Substitutions in a minibinder against a calcium/calmodulin dependent kinase II Association family protein

The target was a calcium/calmodulin dependent kinase II Association family protein from Burkholderiaceae.

Target sequence: MNEEQRILAREQERAQAMIRADIETLSDILSDSLVWVHSSARVQSKSEFLQTLGARDTRYLDIEFDDCVVRIYGGAAVVTGLARMRAEIAGTEKSLRNRYTAVWSREGGRWRMISWQSTALPAEQASGVAR

Starting binder sequence: NLSESEELKALEEEYRELVRLFFRPLSQNPDSNRRREELEQRFYRLARRFVATTDPEEKKRLLRLMKKVIKALQ

Modelled complex:
């Protein structure tokens, strides 16, 4: 398996751990230096992110990726793509379609995510679509 | 006695409180980075098990263990 495939596999593992609220697995995948920027512009550290998922204040119900491109620069990798997610946030289910950039760093022989940045796609139609 | 559904909601709320307490930023002098890291990993493992189980008795046992880990971290 080449490094691109390894990074995409880590991205899938992260998504599944988020769906399961598995903060043990997430603590290994996420770097201590993590900066997670939500499409709302809210910024979370690793600790804040794990608290939000562990306390189930945000519950991810489904996460799918499309159009993923991995570019590797030595010990860093940049992933861009489309993330489609269903989540329950503050008791309200939301469907999210975000373009994203994720940055991974090789730390101690493991790829760990150091940055997530996302931008919401424009709503195709504002008329009451619930996802 | 509460119904099982109401009991599970109460256990979930207690769990959420413990997770928030665990992640509260604290100013402290760590005695050992290795000991602290081990306690934190134990908390993560207990939280994973709490979310994964549907058994209220196991949930109660896990909460007791999580409280002990939080006390040891303070």
């Amino acid at each position: 398996m080449n490094e691109e495939q390894r990074i995409l596999a880590r991205e899938q593992e992260r998504a599944q751990a988020m769906i399961r609220a598995d903060i043990e697995t997430l603590s290994d995948i996420l770097s201590d230096s993590l900066v997670w920027v939500h499409s709302s512009a809210r910024v979370q550290s690793k600790s804040e992110f794990l608290q939000t998922l562990g306390a189930r204040d945000t519950r991810y119900l489904d996460i799918e990726f499309d159009d993923c491109v991995v570019r590797i620069y030595g010990g860093a990798a940049v992933v861009t793509g489309l993330a489609r997610m269903r989540a329950e946030i503050a008791g309200t289910e939301k469907s999210l379609r975000n373009r994203y950039t994720a940055v991974w760093s090789r730390e101690g022989g493991r790829w760990r995510m150091i940055s997530w940045q996302s931008t919401a796609l424009p709503a195709e139609q504002a008329s009451g679509v619930a996802r | 006695n509460l119904s099982e559904s109401e009991e599970l909601k109460a256990l979930e709320e207690e769990y959420r409180e413990l997770v928030r307490l665990f992640f509260r930023p604290l100013s402290q002098n760590p005695d050992s980075n290795r000991r602290r890291e081990e306690l934190e990993q134990r908390f993560y493992r207990l939280a994973r098990r709490f979310v994964a189980t549907t058994d209220p008795e196991e949930k109660k046992r896990l909460l007791r263990l999580m409280k002990k880990v939080i006390k040891a971290l303070q």

All structures and binding outcomes described here were computed predictions, not measurements.

Trial 1 changed binder Tyr44 to Val and Arg48 to Val, both in helix 2. The tyrosine had rested against target Ile23, Glu24, Ser27 and Leu50, and the arginine had formed salt bridges with target Asp22 and Glu24. The pair was predicted to destabilize the complex greatly. No reliable binding mode emerged, perhaps because valine offered neither reach nor charge.

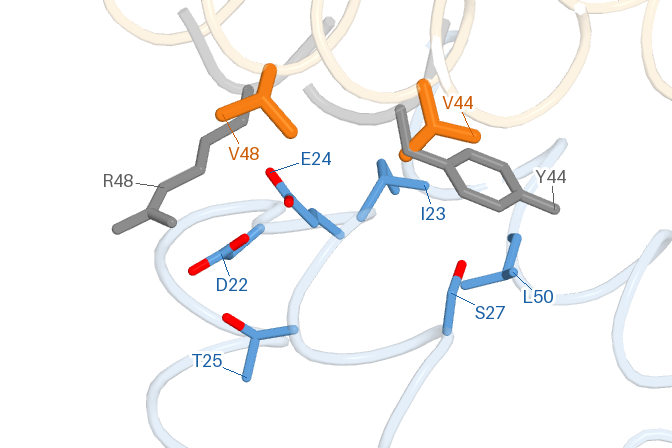
Tyr44 to Val and Arg48 to Val (old side chains gray, new orange) near target Asp22, Ile23, Glu24 and Leu50 (blue). Only one of the repeated predictions is pictured each time, with dashes for its possible hydrogen bonds; some don't hold up in repeat predictions, and the text doesn't count them.

Trial 2 returned to the starting design, still the incumbent, and changed Arg48 to Glu opposite the same two target acids. The modelled binder plausibly bound far worse. It could not be placed with confidence, consistent with repulsion replacing the salt bridges.

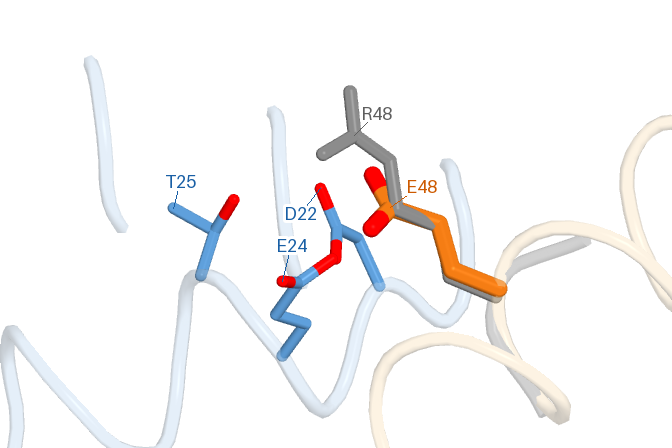
Arg48 to Glu, superimposed on the earlier pose, near target Asp22, Glu24 and Thr25.

Trial 3 changed Glu12 to Arg in helix 1 and Arg45 to Pro in helix 2. The glutamate had paired with target Arg56, and the arginine had touched target Glu24. The variant was predicted to be a far worse binder than the incumbent. Its placement was uncertain, and either charge repulsion or a proline-disrupted helix could have been responsible.

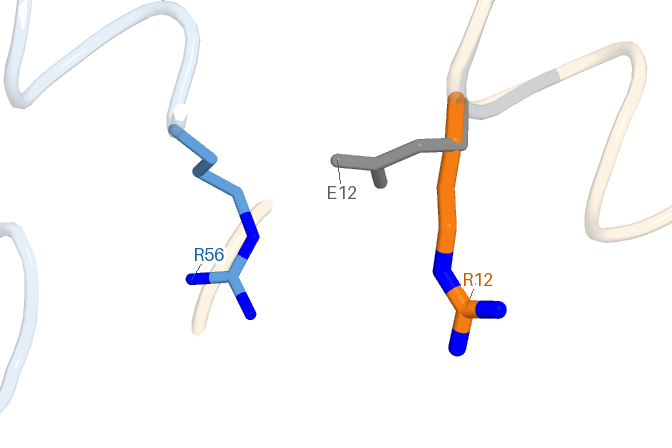
Glu12 to Arg, superimposed on the earlier pose, near target Arg56.

Trial 4 changed Tyr44 to Leu and Arg48 to Lys, replacing the residues that covered target Asp22, Ile23 and Glu24. Modelling made this a likely improvement, and both substitutions were kept. Leu44 held target Ile23 and Glu24 without reaching Ser27 or Leu50, Lys48 preserved both salt bridges, and binder Lys59 approached the like-charged target Arg56. A smaller hydrophobic residue and a different cation apparently sufficed, although neither could be credited alone.

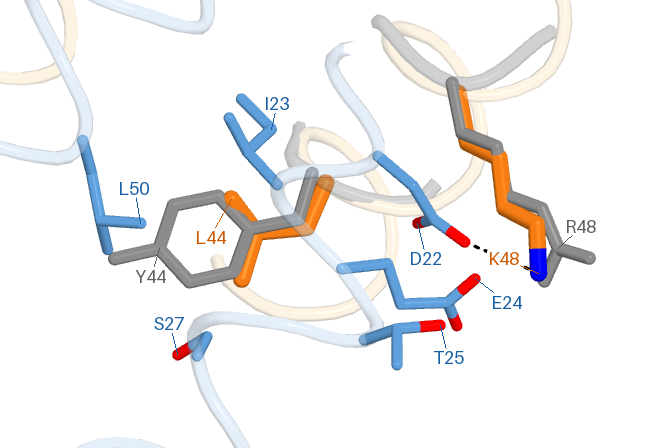
Tyr44 to Leu and Arg48 to Lys near target Asp22, Ile23, Glu24 and Leu50.

Trial 5 changed Phe23 to Tyr in helix 1 and Arg45 to Gln. The phenylalanine had nestled among target Ile23, Ser47, Leu50 and Gln51, and the arginine had met target Glu24. In the prediction, the binder appeared to bind less tightly. No dependable complex was obtained; a hydroxyl may have suited this partly hydrophobic site poorly, or the lost charge may have mattered.

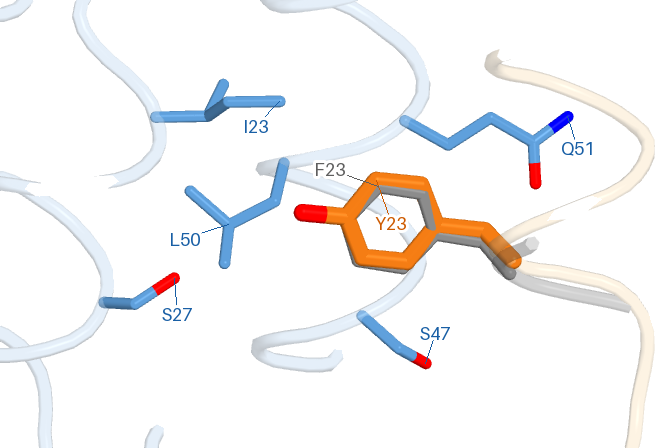
Phe23 to Tyr near target Ile23, Ser47, Leu50 and Gln51.

Trial 6 changed Arg20 to Leu in helix 1, where the arginine had touched target Gln51 and paired with target Asp57. The substitution was predicted to stabilize the complex and was retained. Leu20 lay against target Gln51 and Ala55, while binder Arg16 took over the salt bridge. Binder Tyr15 lost its contacts with target Gly54, and binder Lys59 moved away from target Arg56. The gain may have come from adding nonpolar contact while keeping the acid paired.

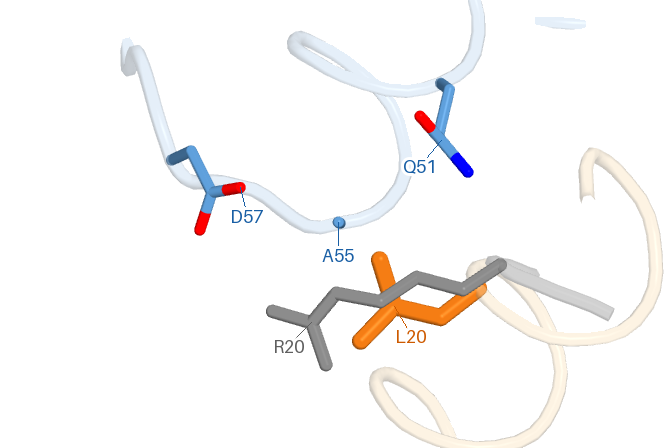
Arg20 to Leu near target Gln51, Ala55 and Asp57.

Trial 7 changed Lys9 to Ala at a helix 1 position with no persistent target contact. The modelled binder plausibly bound about as well, and the incumbent stood. Alanine also stayed clear of the target, which probably explained the indifference.

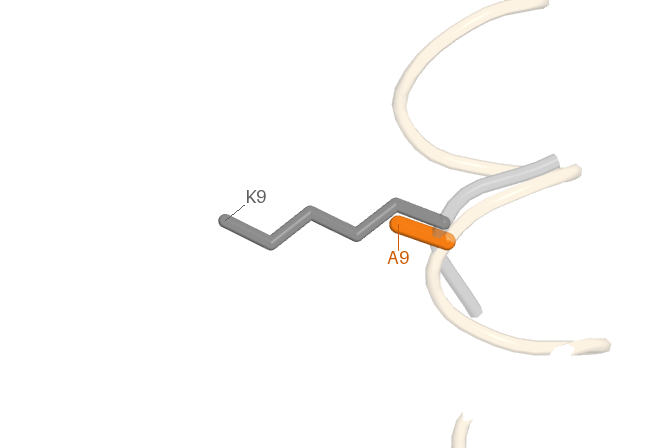
Lys9 to Ala, with no target residue nearby.

Trial 8 changed Val19 to Leu in helix 1 and Leu44 to Tyr. The valine had abutted target Gly54 and Ala55, and the leucine target Ile23 and Glu24. The variant was computed to be a much poorer binder than the incumbent and lacked a reliable placement. Because the starting design had accommodated Tyr44, crowding by Leu19 was a reasonable but untested explanation.

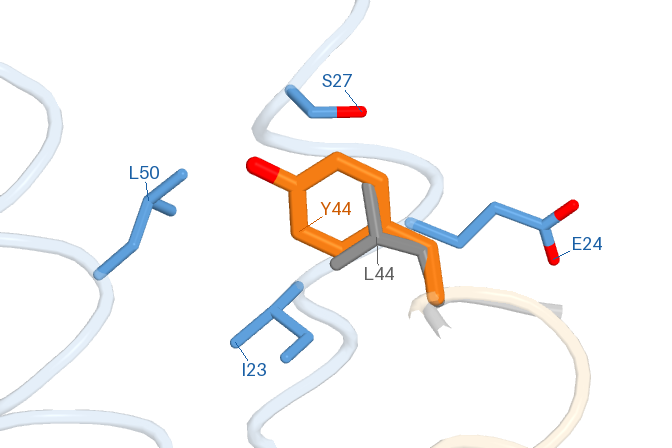
Leu44 to Tyr near target Ile23, Glu24, Ser27 and Leu50.

Trial 9 changed binder Ser27 to Lys in helix 1 and Val51 to Ile in helix 2. The serine had made no lasting contact, and the valine had only grazed target Arg20, Ala21 and Arg56. The prediction indicated a likely improvement, and both were carried forward. Lys27 stayed off the target, whereas Ile51 reached target Asp22; binder Val19 lost target Ala55, and binder Arg45 largely released target Glu24. Isoleucine's extra carbon may have filled space at the interface, but its effect was not isolated.

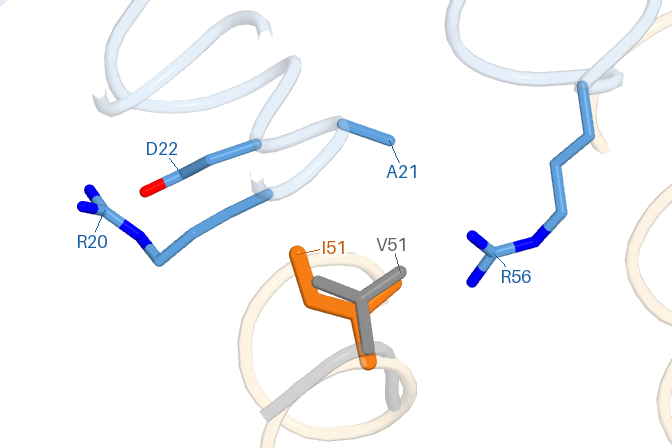
Val51 to Ile near target Arg20, Ala21, Desp22 and Arg56.

Trial 10 changed Leu26 to Gln in helix 1, where the leucine had no consistent target partner. The modelled binder appeared to bind more tightly and became the incumbent. Glutamine had no such partner either, so the contacts did not explain the gain.

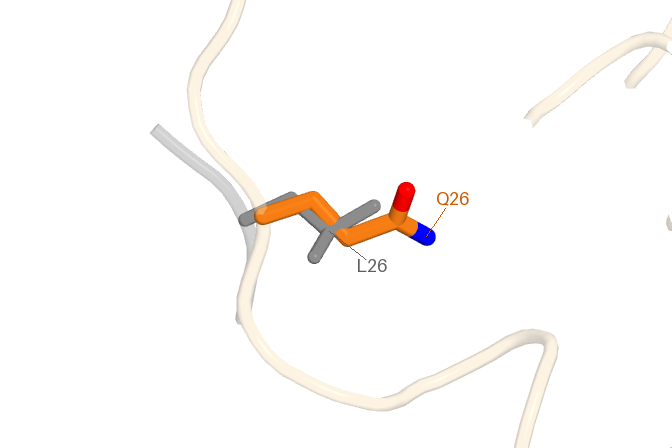
Leu26 to Gln, with no target residue nearby.

Trial 11 changed Arg16 to Phe in helix 1 and Arg45 to Met. Arg16 had hydrogen-bonded to the backbone of target Ala55 and paired with target Asp57, while Arg45 had merely brushed target Glu24. The substitutions were predicted to destabilize the complex severely. No trustworthy arrangement was found, possibly because phenylalanine could supply neither polar interaction.

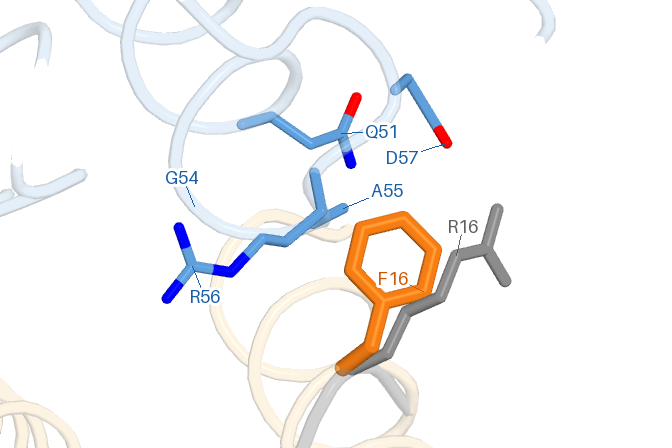
Arg16 to Phe, superimposed on the earlier pose, near target Ala55, Arg56 and Asp57.

Trial 12 changed Leu20 to Arg and, in helix 2, Glu37 to Lys. Only the leucine had engaged the target, at Gln51 and Ala55. The modelled binder plausibly bound far worse. Binder Arg20 touched target Gln51 and took target Asp57 from binder Arg16. Although binder Arg45 regained target Glu24, binder Lys48 lost a hydrogen bond to target Thr25 and binder Ile51 left target Asp22, suggesting that helix 2 had shifted.

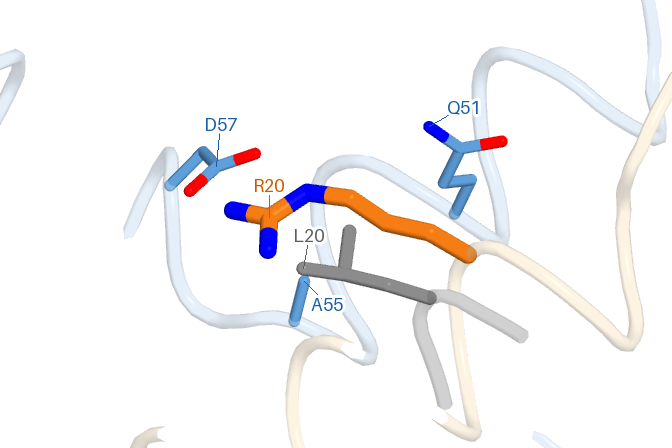
Leu20 to Arg near target Gln51, Ala55 and Asp57.

Trial 13 changed Arg36 to Ala and Glu40 to Lys, helix 2 positions without regular target contacts. The variant was predicted to be a much weaker binder than the incumbent. Neither new residue engaged the target, yet the same Lys48 hydrogen bond and Ile51 contact disappeared as binder Arg45 returned to target Glu24. The effect was presumably indirect.

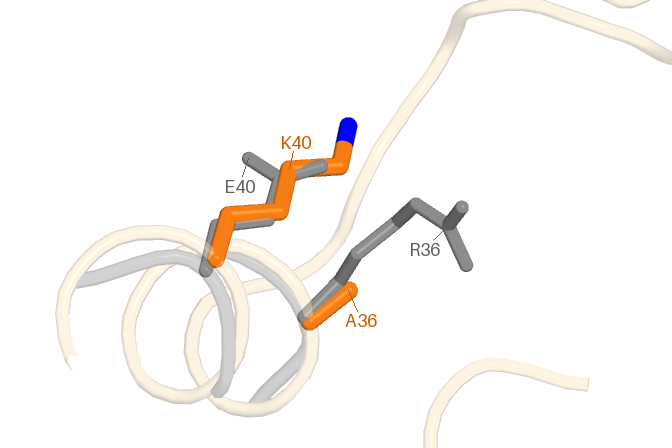
Arg36 to Ala and Glu40 to Lys, with no target residue nearby.

Trial 14 changed Leu20 to Arg alone, removing the leucine from target Gln51 and Ala55. Modelling marked this as a likely large setback. Arginine again displaced binder Arg16 from target Asp57, and helix 2 changed contacts as in trial 12, although binder Tyr15 recovered target Gly54. This substitution thus seemed sufficient to account for that earlier loss.

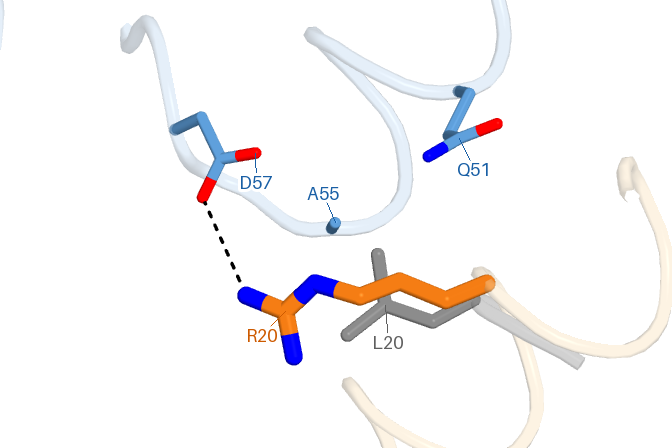
Leu20 to Arg beside target Gln51, Ala55 and Asp57.

Trial 15 changed Ala47 to Ile and Lys48 to Tyr in helix 2. The alanine had sat against target Ile23, and the lysine had engaged target Asp22, Glu24 and Thr25. In the prediction, the binder appeared to bind far less tightly. It had no well-defined position, perhaps owing to crowding by isoleucine, the missing positive charge, or both.

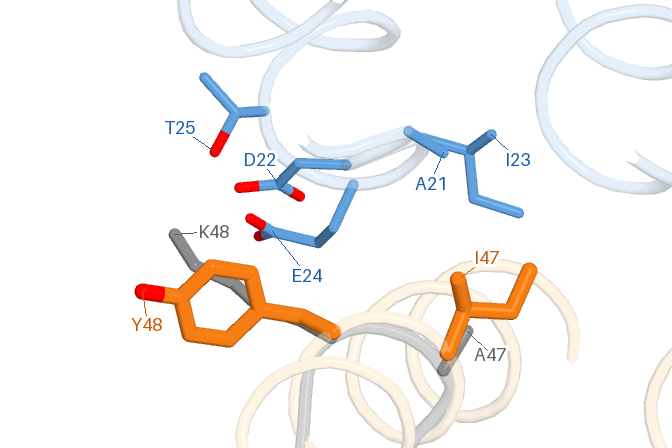
Ala47 to Ile and Lys48 to Tyr, superimposed on the earlier pose, near target Asp22, Ile23, Glu24 and Thr25.

Trial 16 changed Phe23 to Leu and Lys48 to Arg. The ring had contacted target Ile23, Ser47, Leu50 and Gln51, and the lysine target Asp22, Glu24 and Thr25. The pair was predicted to destabilize the complex greatly, and no reliable binding mode remained. Since arginine had formed both salt bridges in the starting design, losing the ring seemed the likelier cause, though this was not tested separately.

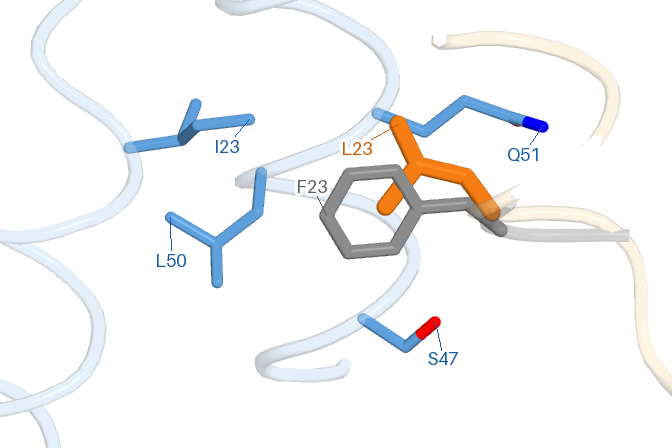
Phe23 to Leu, superimposed on the earlier pose, near target Ile23, Ser47, Leu50 and Gln51.

Trial 17 changed Leu20 to Arg, beside target Gln51 and Ala55, and Val69 to Ala, outside the interface in helix 3. The variant was computed to be a far worse binder than the incumbent. Binder Arg20 met target Gln51 and Asp57, while binder Tyr15 and Phe23 gained hydrogen bonds to target Gly54 and Ser47, respectively. These apparently failed to offset the recurring losses at binder Arg16, Lys48 and Ile51.

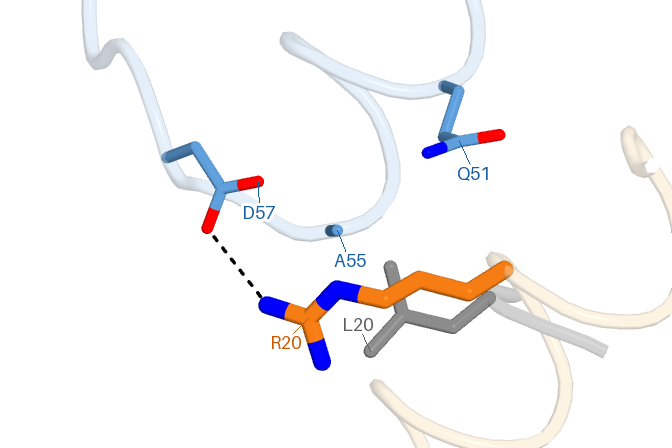
Leu20 to Arg with target Gln51, Ala55 and Asp57.

Trial 18 changed Leu20 to Arg and Pro25 to Val in helix 1. The leucine had lain on target Gln51 and Ala55, whereas the proline had no sustained contact. The prediction indicated a likely improvement, and both were kept. Binder Arg20 touched target Ala55 and paired with target Asp57; binder Arg16 lost its salt bridge and hydrogen bond but gained contact with target Arg56. This time the Lys48 and Ile51 contacts survived. Comparison with trial 14 pointed to Val25, which stayed off the target; removing proline may have let the helix accommodate arginine without unseating helix 2.

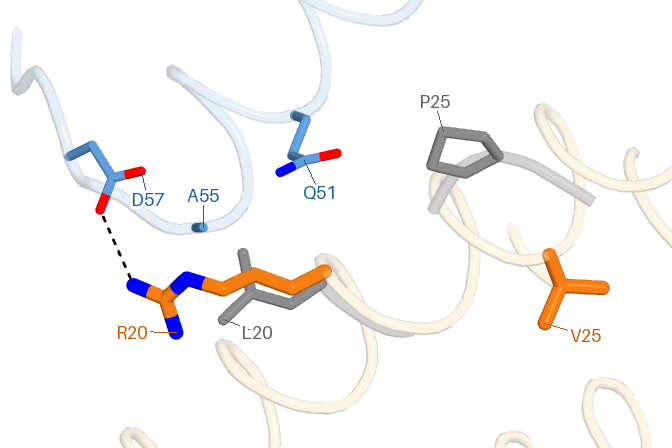
Leu20 to Arg and Pro25 to Val, with target Gln51, Ala55 and Asp57.

Trial 19 changed Asn33 to Ser in a loop and Glu37 to Lys, neither position having a regular target partner. The modelled binder appeared to bind about as tightly, and the incumbent stood. Both new residues remained outside the interface, consistent with their lack of effect.

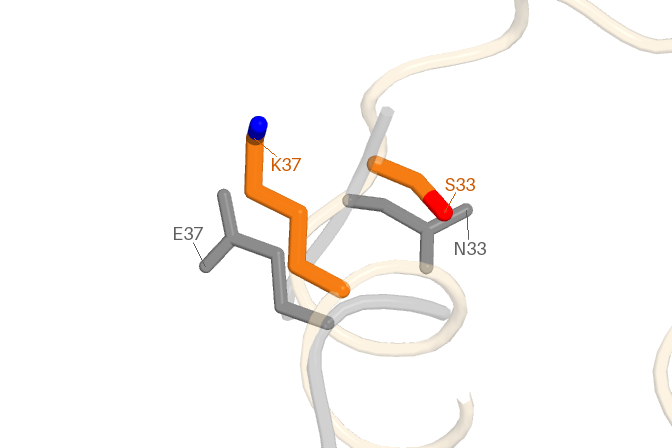
Asn33 to Ser and Glu37 to Lys, with no target residue nearby.

The best design came from trial 18 and was predicted to bind far better than the start, with a confidently modelled interface. It carried Pro25 to Val, Leu26 to Gln, Ser27 to Lys, Tyr44 to Leu, Arg48 to Lys and Val51 to Ile.

Final binder sequence: NLSESEELKALEEEYRELVRLFFRVQKQNPDSNRRREELEQRFLRLAKRFIATTDPEEKKRLLRLMKKVIKALQ

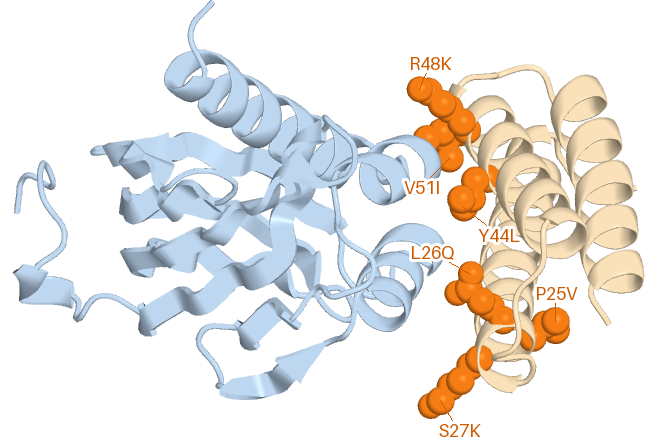
The final complex, with the target pale blue, the binder pale orange and side chains differing from the start as orange spheres.

On binder helix 2, the predictions favored a positive Lys48 facing target Asp22, Glu24 and Thr25, surrounded by nonpolar residues: Leu44 and a small Ala47 against target Ile23, and Ile51 against target Asp22. On helix 1, they favored an aromatic Phe23 among target Ile23, Ser47, Leu50 and Gln51, a compact Val19 against target Gly54, and a long, basic Arg16 beside target Ala55. Target Asp57 was paired with an arginine in every incumbent, but once helix 2 held Leu44 and Lys48, binder Arg20 outperformed leucine only when valine replaced Pro25. The predictions disfavored an acid at position 48. On the weaker evidence of paired substitutions, they also disfavored neutral residues there, extra bulk at 19 or 47, replacement of Arg16 or Phe23, proline within helix 2, and altered charges at 36 and 40.